# Designing a minibinder for an aromatic face of a cyclophilin-like domain

This site poses a mixed chemical problem: tyrosine, tryptophan and phenylalanine rings lie among charged side chains and exposed backbone. A binder has to cover the rings without stranding their polar groups. The target is a cyclophilin-like domain-containing protein from the Terrabacteria group, and the binder is a 77-residue minibinder. All structures and binding effects here come from computation, not experiment.

Target sequence: MFLWDMDSIRPLTEKAYEVSTADKITIEANGRIMTATIENNSSAQALLELLRESPITVQMHDYGNFEKVGGLGAALPRNDEEITTEPGDLILYQGNQITIYYDTNTWSFTRLGKIDNITQSELMDILGDGDVTVTFSLHDAQH

Starting binder: QRKRRLRQLRKMKKIAEEIIELDPDNEDAYQVLSKVAKMEEKGEAPSRSVAARLFFPPLRAAGNDNGEAQVDAFMAQ

Structure prediction before any mutation:
């Protein structure tokens, strides 16, 4: 018997209320936790829908010395525009790749959100060099 | 310095055009052409980020990490 199952069960009405009141997500990497504010667009809202079902763990790698990128495992609506990134920007690339920017890049991207209250150096310290496993989940509105 | 900048931009344009010829659906290659044109107009040097799009995609196959070295070599020319 799997002891974990009892802790996973939640009433449907509580899940709905939590999602409707929280436009934030939790990002965990290397044992560190960050909070991000989610954009108000169809792409970002679709990400929230995926996270309502379960957390998403992404195997990310460094690209171009400005971002960590990984396959999302799903295709989301695209709202691409020319964007100059800043440290903490969460970006959807070509509908199916999620990225965390820690430096500047200007390209055709879809905004998903931005990590709250973080500097470039703190973000780079949390993400580390090279590959990183990142877990995205709904933010606990109780905090 | 001016000659180097113009040489790099011309090479990027040529590479992007070759990519489009082989893969007309490559969205990044068309963007590189647009950015190269703006850099030429404004006298700007190519950025590493734009060059990287010519050498490898953000998601790469396991065991193939040659793209970063190619970008480094290009930027050092």
């Amino acid at each position: 018997m799997f002891l974990w199952d009892m802790d996973s069960i939640r009433p449907l009405t509580e899940k709905a209320y939590e999602v409707s009141t929280a436009d934030k997500i939790t990002i965990e990497a290397n044992g560190r936790i960050m909070t991000a504010t989610i954009e108000n667009n169809s792409s970002a809202q679709a990400l929230l829908e995926l996270l309502r079902e379960s957390p998403i763990t992404v195997q990310m790698h460094d690209y171009g010395n400005f971002e960590k990128v990984g396959g999302l495992g799903a295709a989301l609506p695209r709202n691409d525009e020319e964007i100059t990134t800043e440290p903490g920007d969460l970006i959807l690339y070509q509908g199916n790749q999620i990225t965390i920017y820690y430096d500047t890049n200007t390209w055709s991207f879809t905004r998903l959100g931005k990590i709250d209250n973080i500097t470039q150096s703190e973000l780079m310290d949390i993400l580390g060099d090279g590959d990183v496993t990142v877990t995205f989940s709904l933010h606990d509105a109780q905090h | 310095q001016r000659k180097r900048r113009l040489r790099q931009l011309r090479k990027m344009k040529k590479i992007a055009e070759e990519i489009i010829e082989l893969d007309p659906d490559n969205e990044d290659a068309y963007q590189v052409l647009s950015k190269v044109a703006k850099m030429e107009e404004k006298g700007e040097a190519p950025s590493r980020s734009v060059a990287a799009r010519l050498f490898f995609p953000p998601l790469r196959a396991a065991g193939n990490d040659n793209g970063e070295a190619q970008v480094d070599a290009f930027m050092a020319q």

Each variant edits the best design so far and is compared with it.

## Helices 2 and 3 against the target's strands

The first variant changes serine 49 to valine and arginine 60 to asparagine, and comes out far behind in the prediction. Binder Ser49, in helix 3, rests on target Phe66 and hydrogen-bonds to Asn105, a bond valine's side chain cannot make. Loop residue Arg60 only grazes the target, making Ser49 the likelier cause. The variant has no reliable placement, so its contacts are unknown.

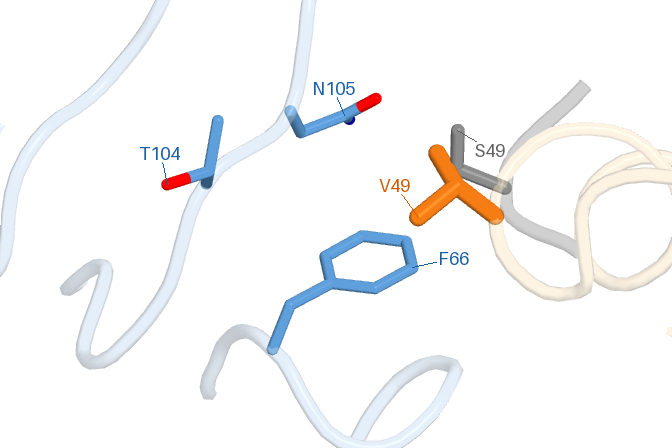
Serine 49 to valine near Phe66 and Asn105, with the old side chain gray, the new one orange and target residues blue. In every panel, a dashed line is a polar contact in that particular model; some don't hold up in repeat predictions, and the text doesn't count them.

Valine 32 to proline with glutamate 68 to glutamine comes out about level. In helix 2, Pro32 packs against target Trp107, which valine only brushed, while Gln68 in helix 4 gives up a hydrogen bond to the target's Gly64 backbone. Binder Asp28 loses its bond to target Tyr93 and takes over Glu27's salt bridge with Arg78. Gains and losses may cancel; the starting design stays.

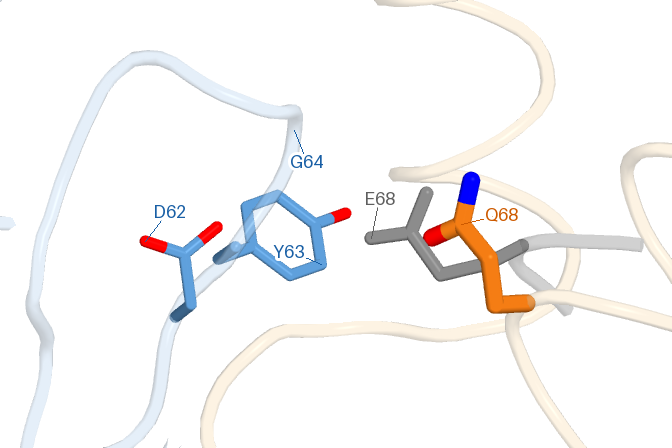
Glutamate 68 to glutamine beside target Asp62, Tyr63 and Gly64.

With glutamine 31 to lysine and serine 49 to alanine, the prediction falls far behind. Binder Gln31, in helix 2, lies against target Trp107 and hydrogen-bonds to the Ser108 backbone. Lysine replaces its amide with a charge, and alanine removes the Ser49 hydroxyl. Either could explain the lack of a dependable pose.

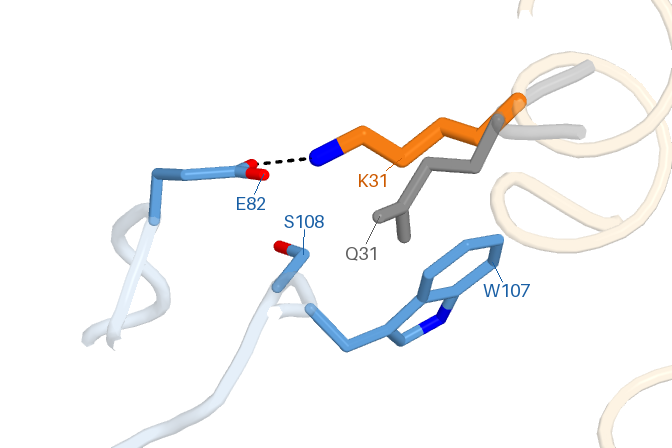
Glutamine 31 to lysine near target Glu82, Trp107 and Ser108.

Valine 32 to tyrosine plus arginine 53 to tyrosine also lands far behind. Binder Arg53, in helix 3, lies against target Tyr93 and Trp107 and hydrogen-bonds to the former. Rigid rings may fit poorly where a flexible chain and a small valine sat, though the uncertain structure cannot confirm this.

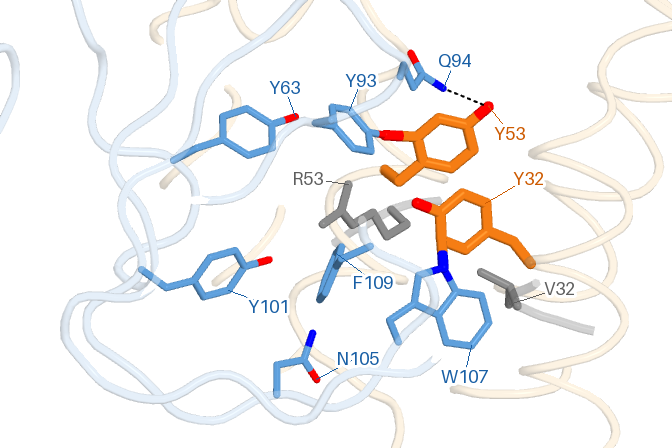
Tyrosines at binder positions 32 and 53, near target Tyr93, Trp107 and Phe109.

Aspartate 28 to proline, alone, comes out far behind. Binder Asp28, in helix 2, hydrogen-bonds to target Tyr93 and Trp107 and packs against the tryptophan. Proline cannot make those side-chain bonds and may disturb the helix; no convincing complex forms.

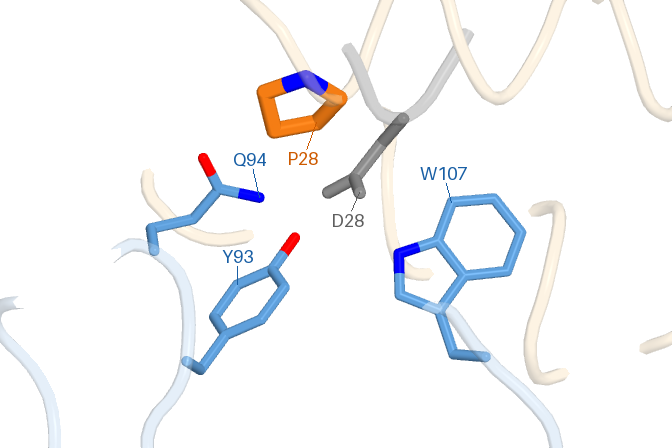
Aspartate 28 to proline beside target Tyr93, Gln94 and Trp107.

The prediction puts aspartate 28 to histidine with leucine 59 to phenylalanine far behind, without a trustworthy pose. Histidine can hydrogen-bond but is bulkier than aspartate and lacks its negative charge. Phenylalanine also enlarges a binder loop residue that sits against target Gly70 and Gln97, so the cause is ambiguous.

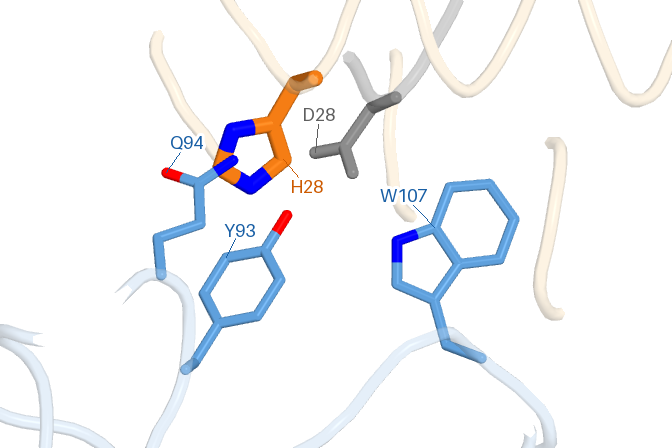
Aspartate 28 to histidine beside target Tyr93, Gln94 and Trp107.

Serine 49 to alanine with arginine 53 to glutamine trails by a wide margin, again with no clear placement. Helix 3 loses both the hydroxyl that bonds to target Asn105 and the long, charged chain against Tyr93 and Trp107. Their separate costs are unknown.

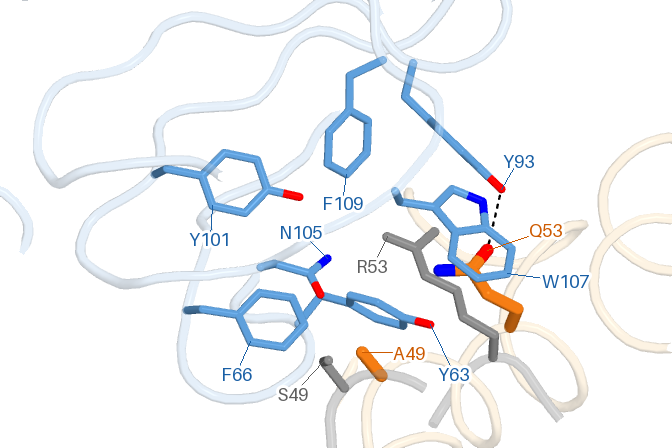
Serine 49 to alanine and arginine 53 to glutamine, near target Tyr93, Asn105 and Trp107.

Aspartate 28 to glutamate with valine 32 to glutamine ends up far behind, with its pose unresolved. Glutamate keeps the charge but reaches farther, possibly overshooting target Tyr93 and Trp107. The longer, polar Gln32 beside the same tryptophan could also contribute.

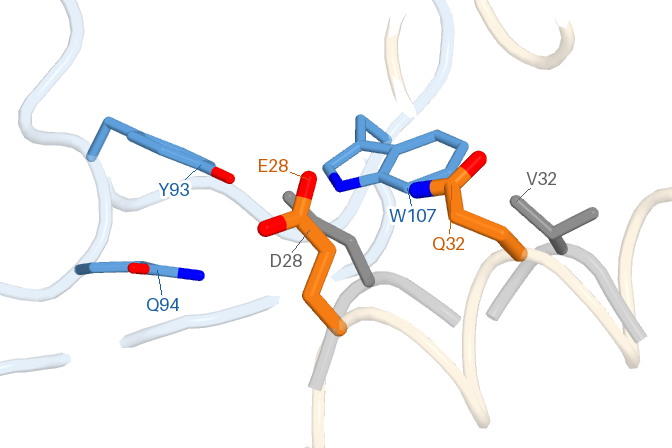
Aspartate 28 to glutamate and valine 32 to glutamine, laid onto the earlier pose near target Tyr93 and Trp107.

Changing aspartate 28 to asparagine and arginine 48 to phenylalanine leaves the design far behind, with no secure placement. Asparagine keeps aspartate's size but swaps an acceptor oxygen for a donor group. Binder Arg48, in helix 3, only skims target Gly64 and Asn65, so suspicion falls more on position 28.

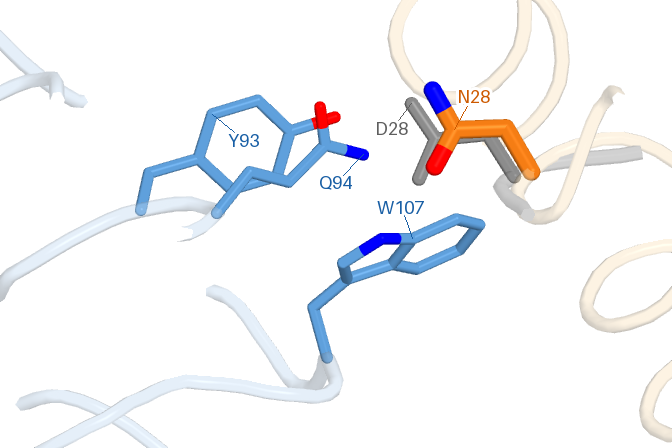
Aspartate 28 to asparagine, laid onto the earlier pose near target Tyr93, Gln94 and Trp107.

Aspartate 28 to leucine, by itself, comes out far behind and yields no credible pose. Leucine resembles aspartate in shape and suits helices, but offers target Tyr93 and Trp107 no polar partner. Taken together, the edits here suggest a need for a short, charged hydrogen-bond acceptor.

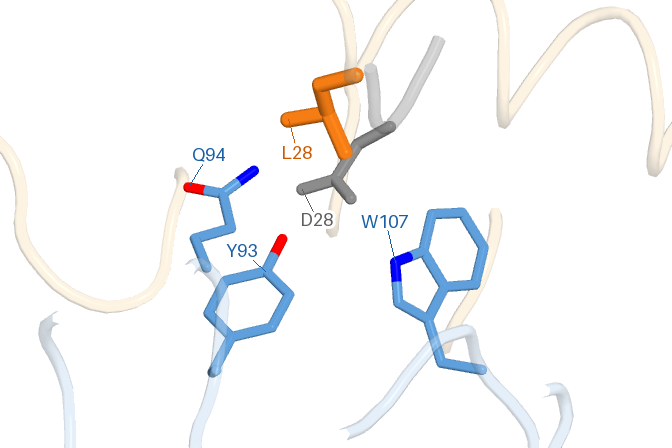
Aspartate 28 to leucine beside target Tyr93, Gln94 and Trp107.

## The loop after helix 3

Proline 57 to asparagine comes out ahead in the prediction and becomes the best design so far. Binder Pro57 only brushes target Tyr63, and asparagine makes no lasting contact, but the pose shifts. Binder Ala52 now packs against Tyr63 and Phe66, and Ser49 leaves Phe66 and gains a hydrogen bond to the Thr106 backbone. Binder Arg53 loses its bond to Tyr93, and Pro58 leaves Tyr63. A more flexible loop may let helix 3 seat better.

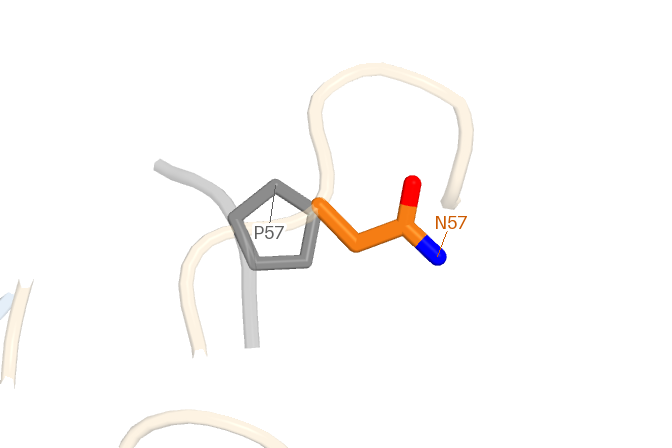
Proline 57 to asparagine, with no target residue close enough to draw.

Next door, proline 58 to alanine falls behind. In the shifted pose, binder Pro58 only grazes target Gln97; alanine makes no steady contact, and the binder moves again. Its Arg53 gains a salt bridge with target Asp103, but Ser49 loses its hydrogen bonds to Asn105 and Thr106, and Arg48 its bond to Gly64. This proline may help position helix 3.

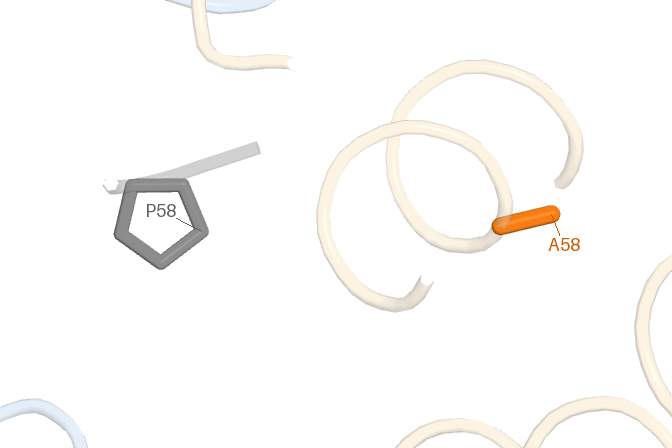
Proline 58 to alanine, with the old binder laid onto the new pose and no target residue close enough to draw.

## Helix 4 and the surrounding interface

Arginine 60 to glutamine with glutamate 68 to aspartate moves ahead, and both edits carry forward. Neither residue at binder position 60 holds a target contact. Asp68 keeps the packing against target Tyr63 and the hydrogen bond to the Gly64 backbone, despite sitting near the like-charged Asp62. Binder Val71 gains contact with Tyr63, and Arg48 with Asn65. The shorter acid may draw helix 4 closer, though neither edit is tested alone.

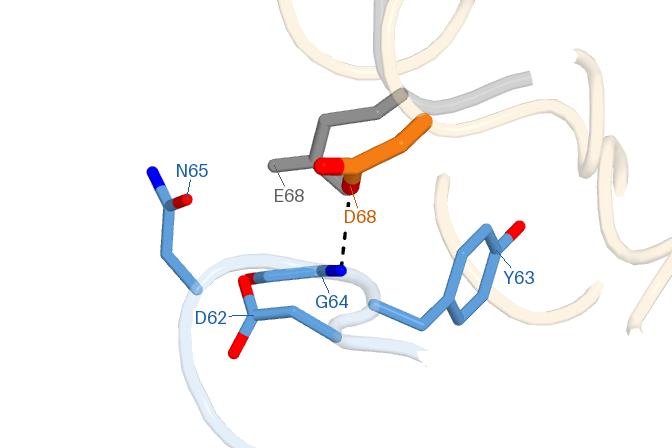
Glutamate 68 to aspartate beside target Asp62, Tyr63, Gly64 and Asn65.

The variant with arginine 48 to asparagine and asparagine 66 to valine drops far behind. Binder Arg48 by now hydrogen-bonds to the target's Gly64 backbone and lies along Gly64, Asn65 and Phe66, while binder loop residue Asn66 bonds to the Asp62 backbone. Neither replacement keeps a steady contact. Asparagine is probably too short, and valine has no polar side-chain group.

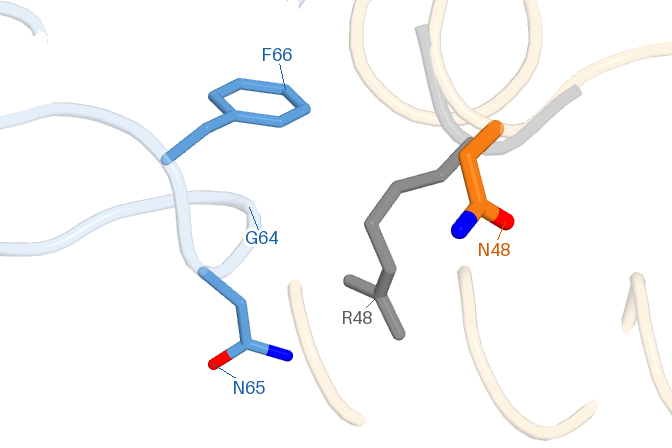
Arginine 48 to asparagine near target Gly64, Asn65 and Phe66.

Glutamine 31 to phenylalanine with valine 50 to leucine comes out far behind. Both original binder residues pack against target Trp107, from helices 2 and 3 respectively. Larger side chains may crowd that ring, but there is no reliable pose to show it.

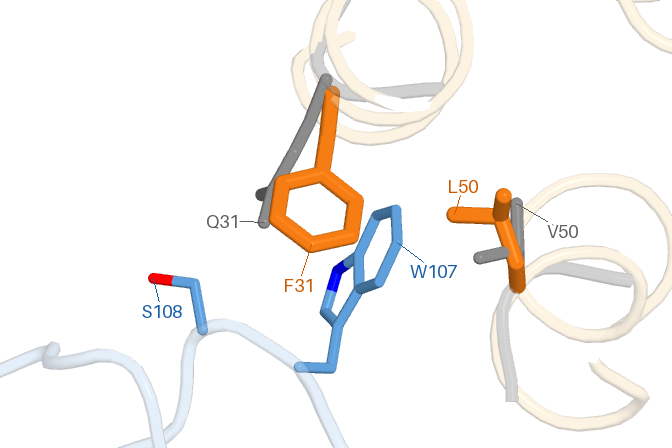
Glutamine 31 to phenylalanine and valine 50 to leucine, laid onto the earlier pose near target Trp107 and Ser108.

Valine 71 to phenylalanine with aspartate 72 to glutamate, both in helix 4, comes out ahead and becomes the best design so far. Phe71 covers target Gly64 as well as Tyr63, while Glu72 stays peripheral. Binder Arg48 loses its packing against Asn65 and Phe66, and Arg53 a salt bridge with target Glu67. Glycine leaves backbone exposed for a flat ring to cover, a plausible gain, although the edits are not separated.

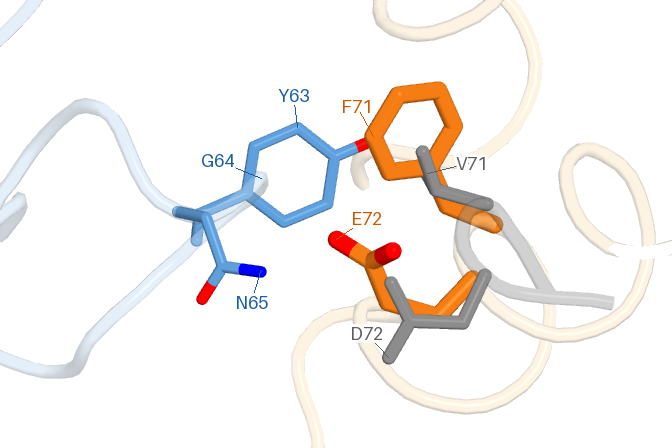
Valine 71 to phenylalanine and aspartate 72 to glutamate, beside target Tyr63, Gly64 and Asn65.

## Helix 2 beside target Trp107

Glutamine 31 to arginine with glycine 67 to alanine slips behind in the prediction. Arg31 preserves the packing against target Trp107. In the binder's loop, Ala67 presses on target Tyr63, which glycine only brushed, while binder Asn66 loses contact with that ring and Phe56 with Tyr93. The added methyl may displace the loop.

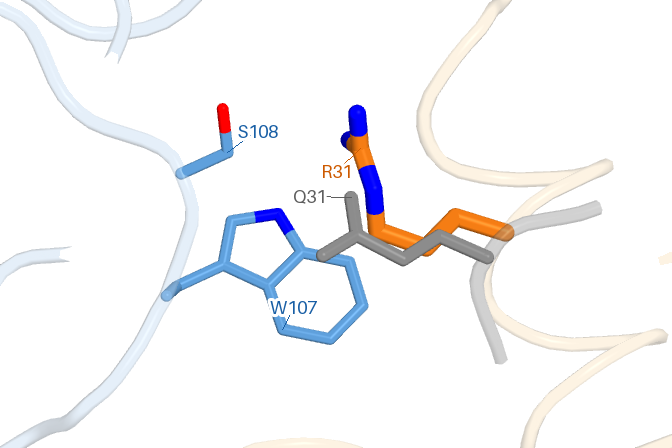
Glutamine 31 to arginine, from the variant with Ala67, beside target Trp107 and Ser108.

Glutamine 31 to arginine with alanine 37 to glutamate comes out about even and is not carried forward. Arg31 packs against target Trp107 and Ser108, while position 37 in helix 2 makes no steady contact before or after. Binder Arg53 regains its salt bridge with target Glu67, and Glu72 hydrogen-bonds to Asn65, without a net benefit. Arginine seems tolerated, which suggests that Ala67 caused the previous setback.

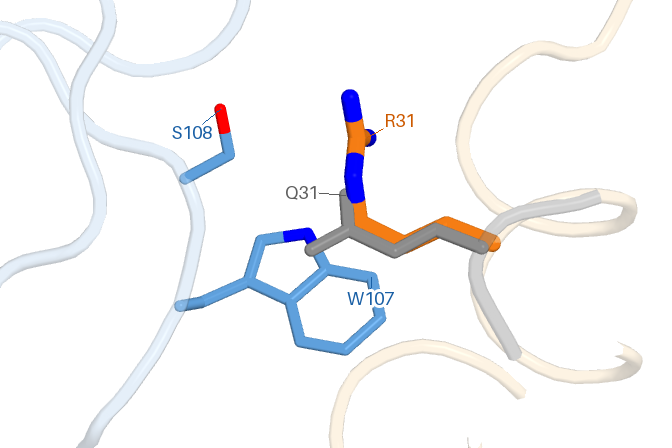
Glutamine 31 to arginine, from the variant with Glu37, beside target Trp107 and Ser108.

## What this target wants

The overall best design carries Asn57, Gln60, Asp68, Phe71 and Glu72. It comes out far ahead of the start in the prediction, with a confidently modelled interface.

Final binder: QRKRRLRQLRKMKKIAEEIIELDPDNEDAYQVLSKVAKMEEKGEAPSRSVAARLFFNPLQAAGNDNGDAQFEAFMAQ

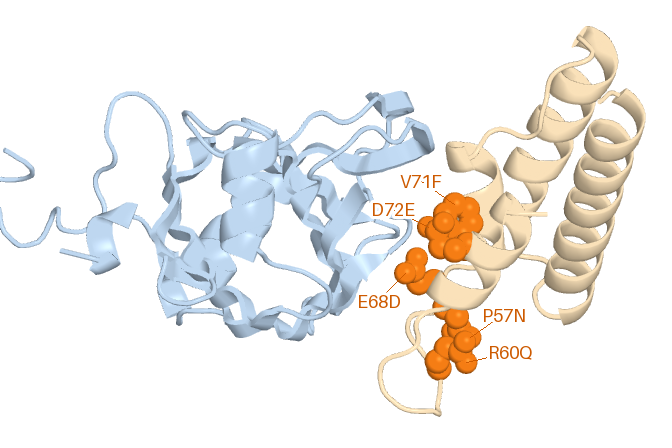
The final complex, with the target pale blue, the binder pale orange and changed side chains as orange spheres.

Around target Trp107, the predictions favor binder Asp28, which hydrogen-bonds to Tyr93, Gln94 and Trp107. Compact valines at 32 and 50 and the flexible Gln31 and Arg53 surround the ring. Binder Glu27 and Lys35 add salt bridges to target Arg78 and Glu82, though neither was varied. A small hydroxyl at binder position 49 serves target Asn105 and the Thr106 backbone.

Around target Tyr63, they favor close packing from binder Ala52, Phe56, Asn66 and an aromatic residue at 71, with long Arg48 and short, acidic Asp68 bonding to the Gly64 backbone. The binder's loop fares best with asparagine at 57, proline at 58 and probably glycine at 67.

The clearest thing to avoid is replacing Asp28. On the weaker evidence of paired edits, the predictions also disfavor adding rings beside target Trp107 and stripping the binder's polar groups at Arg48, Ser49, Arg53 or Asn66.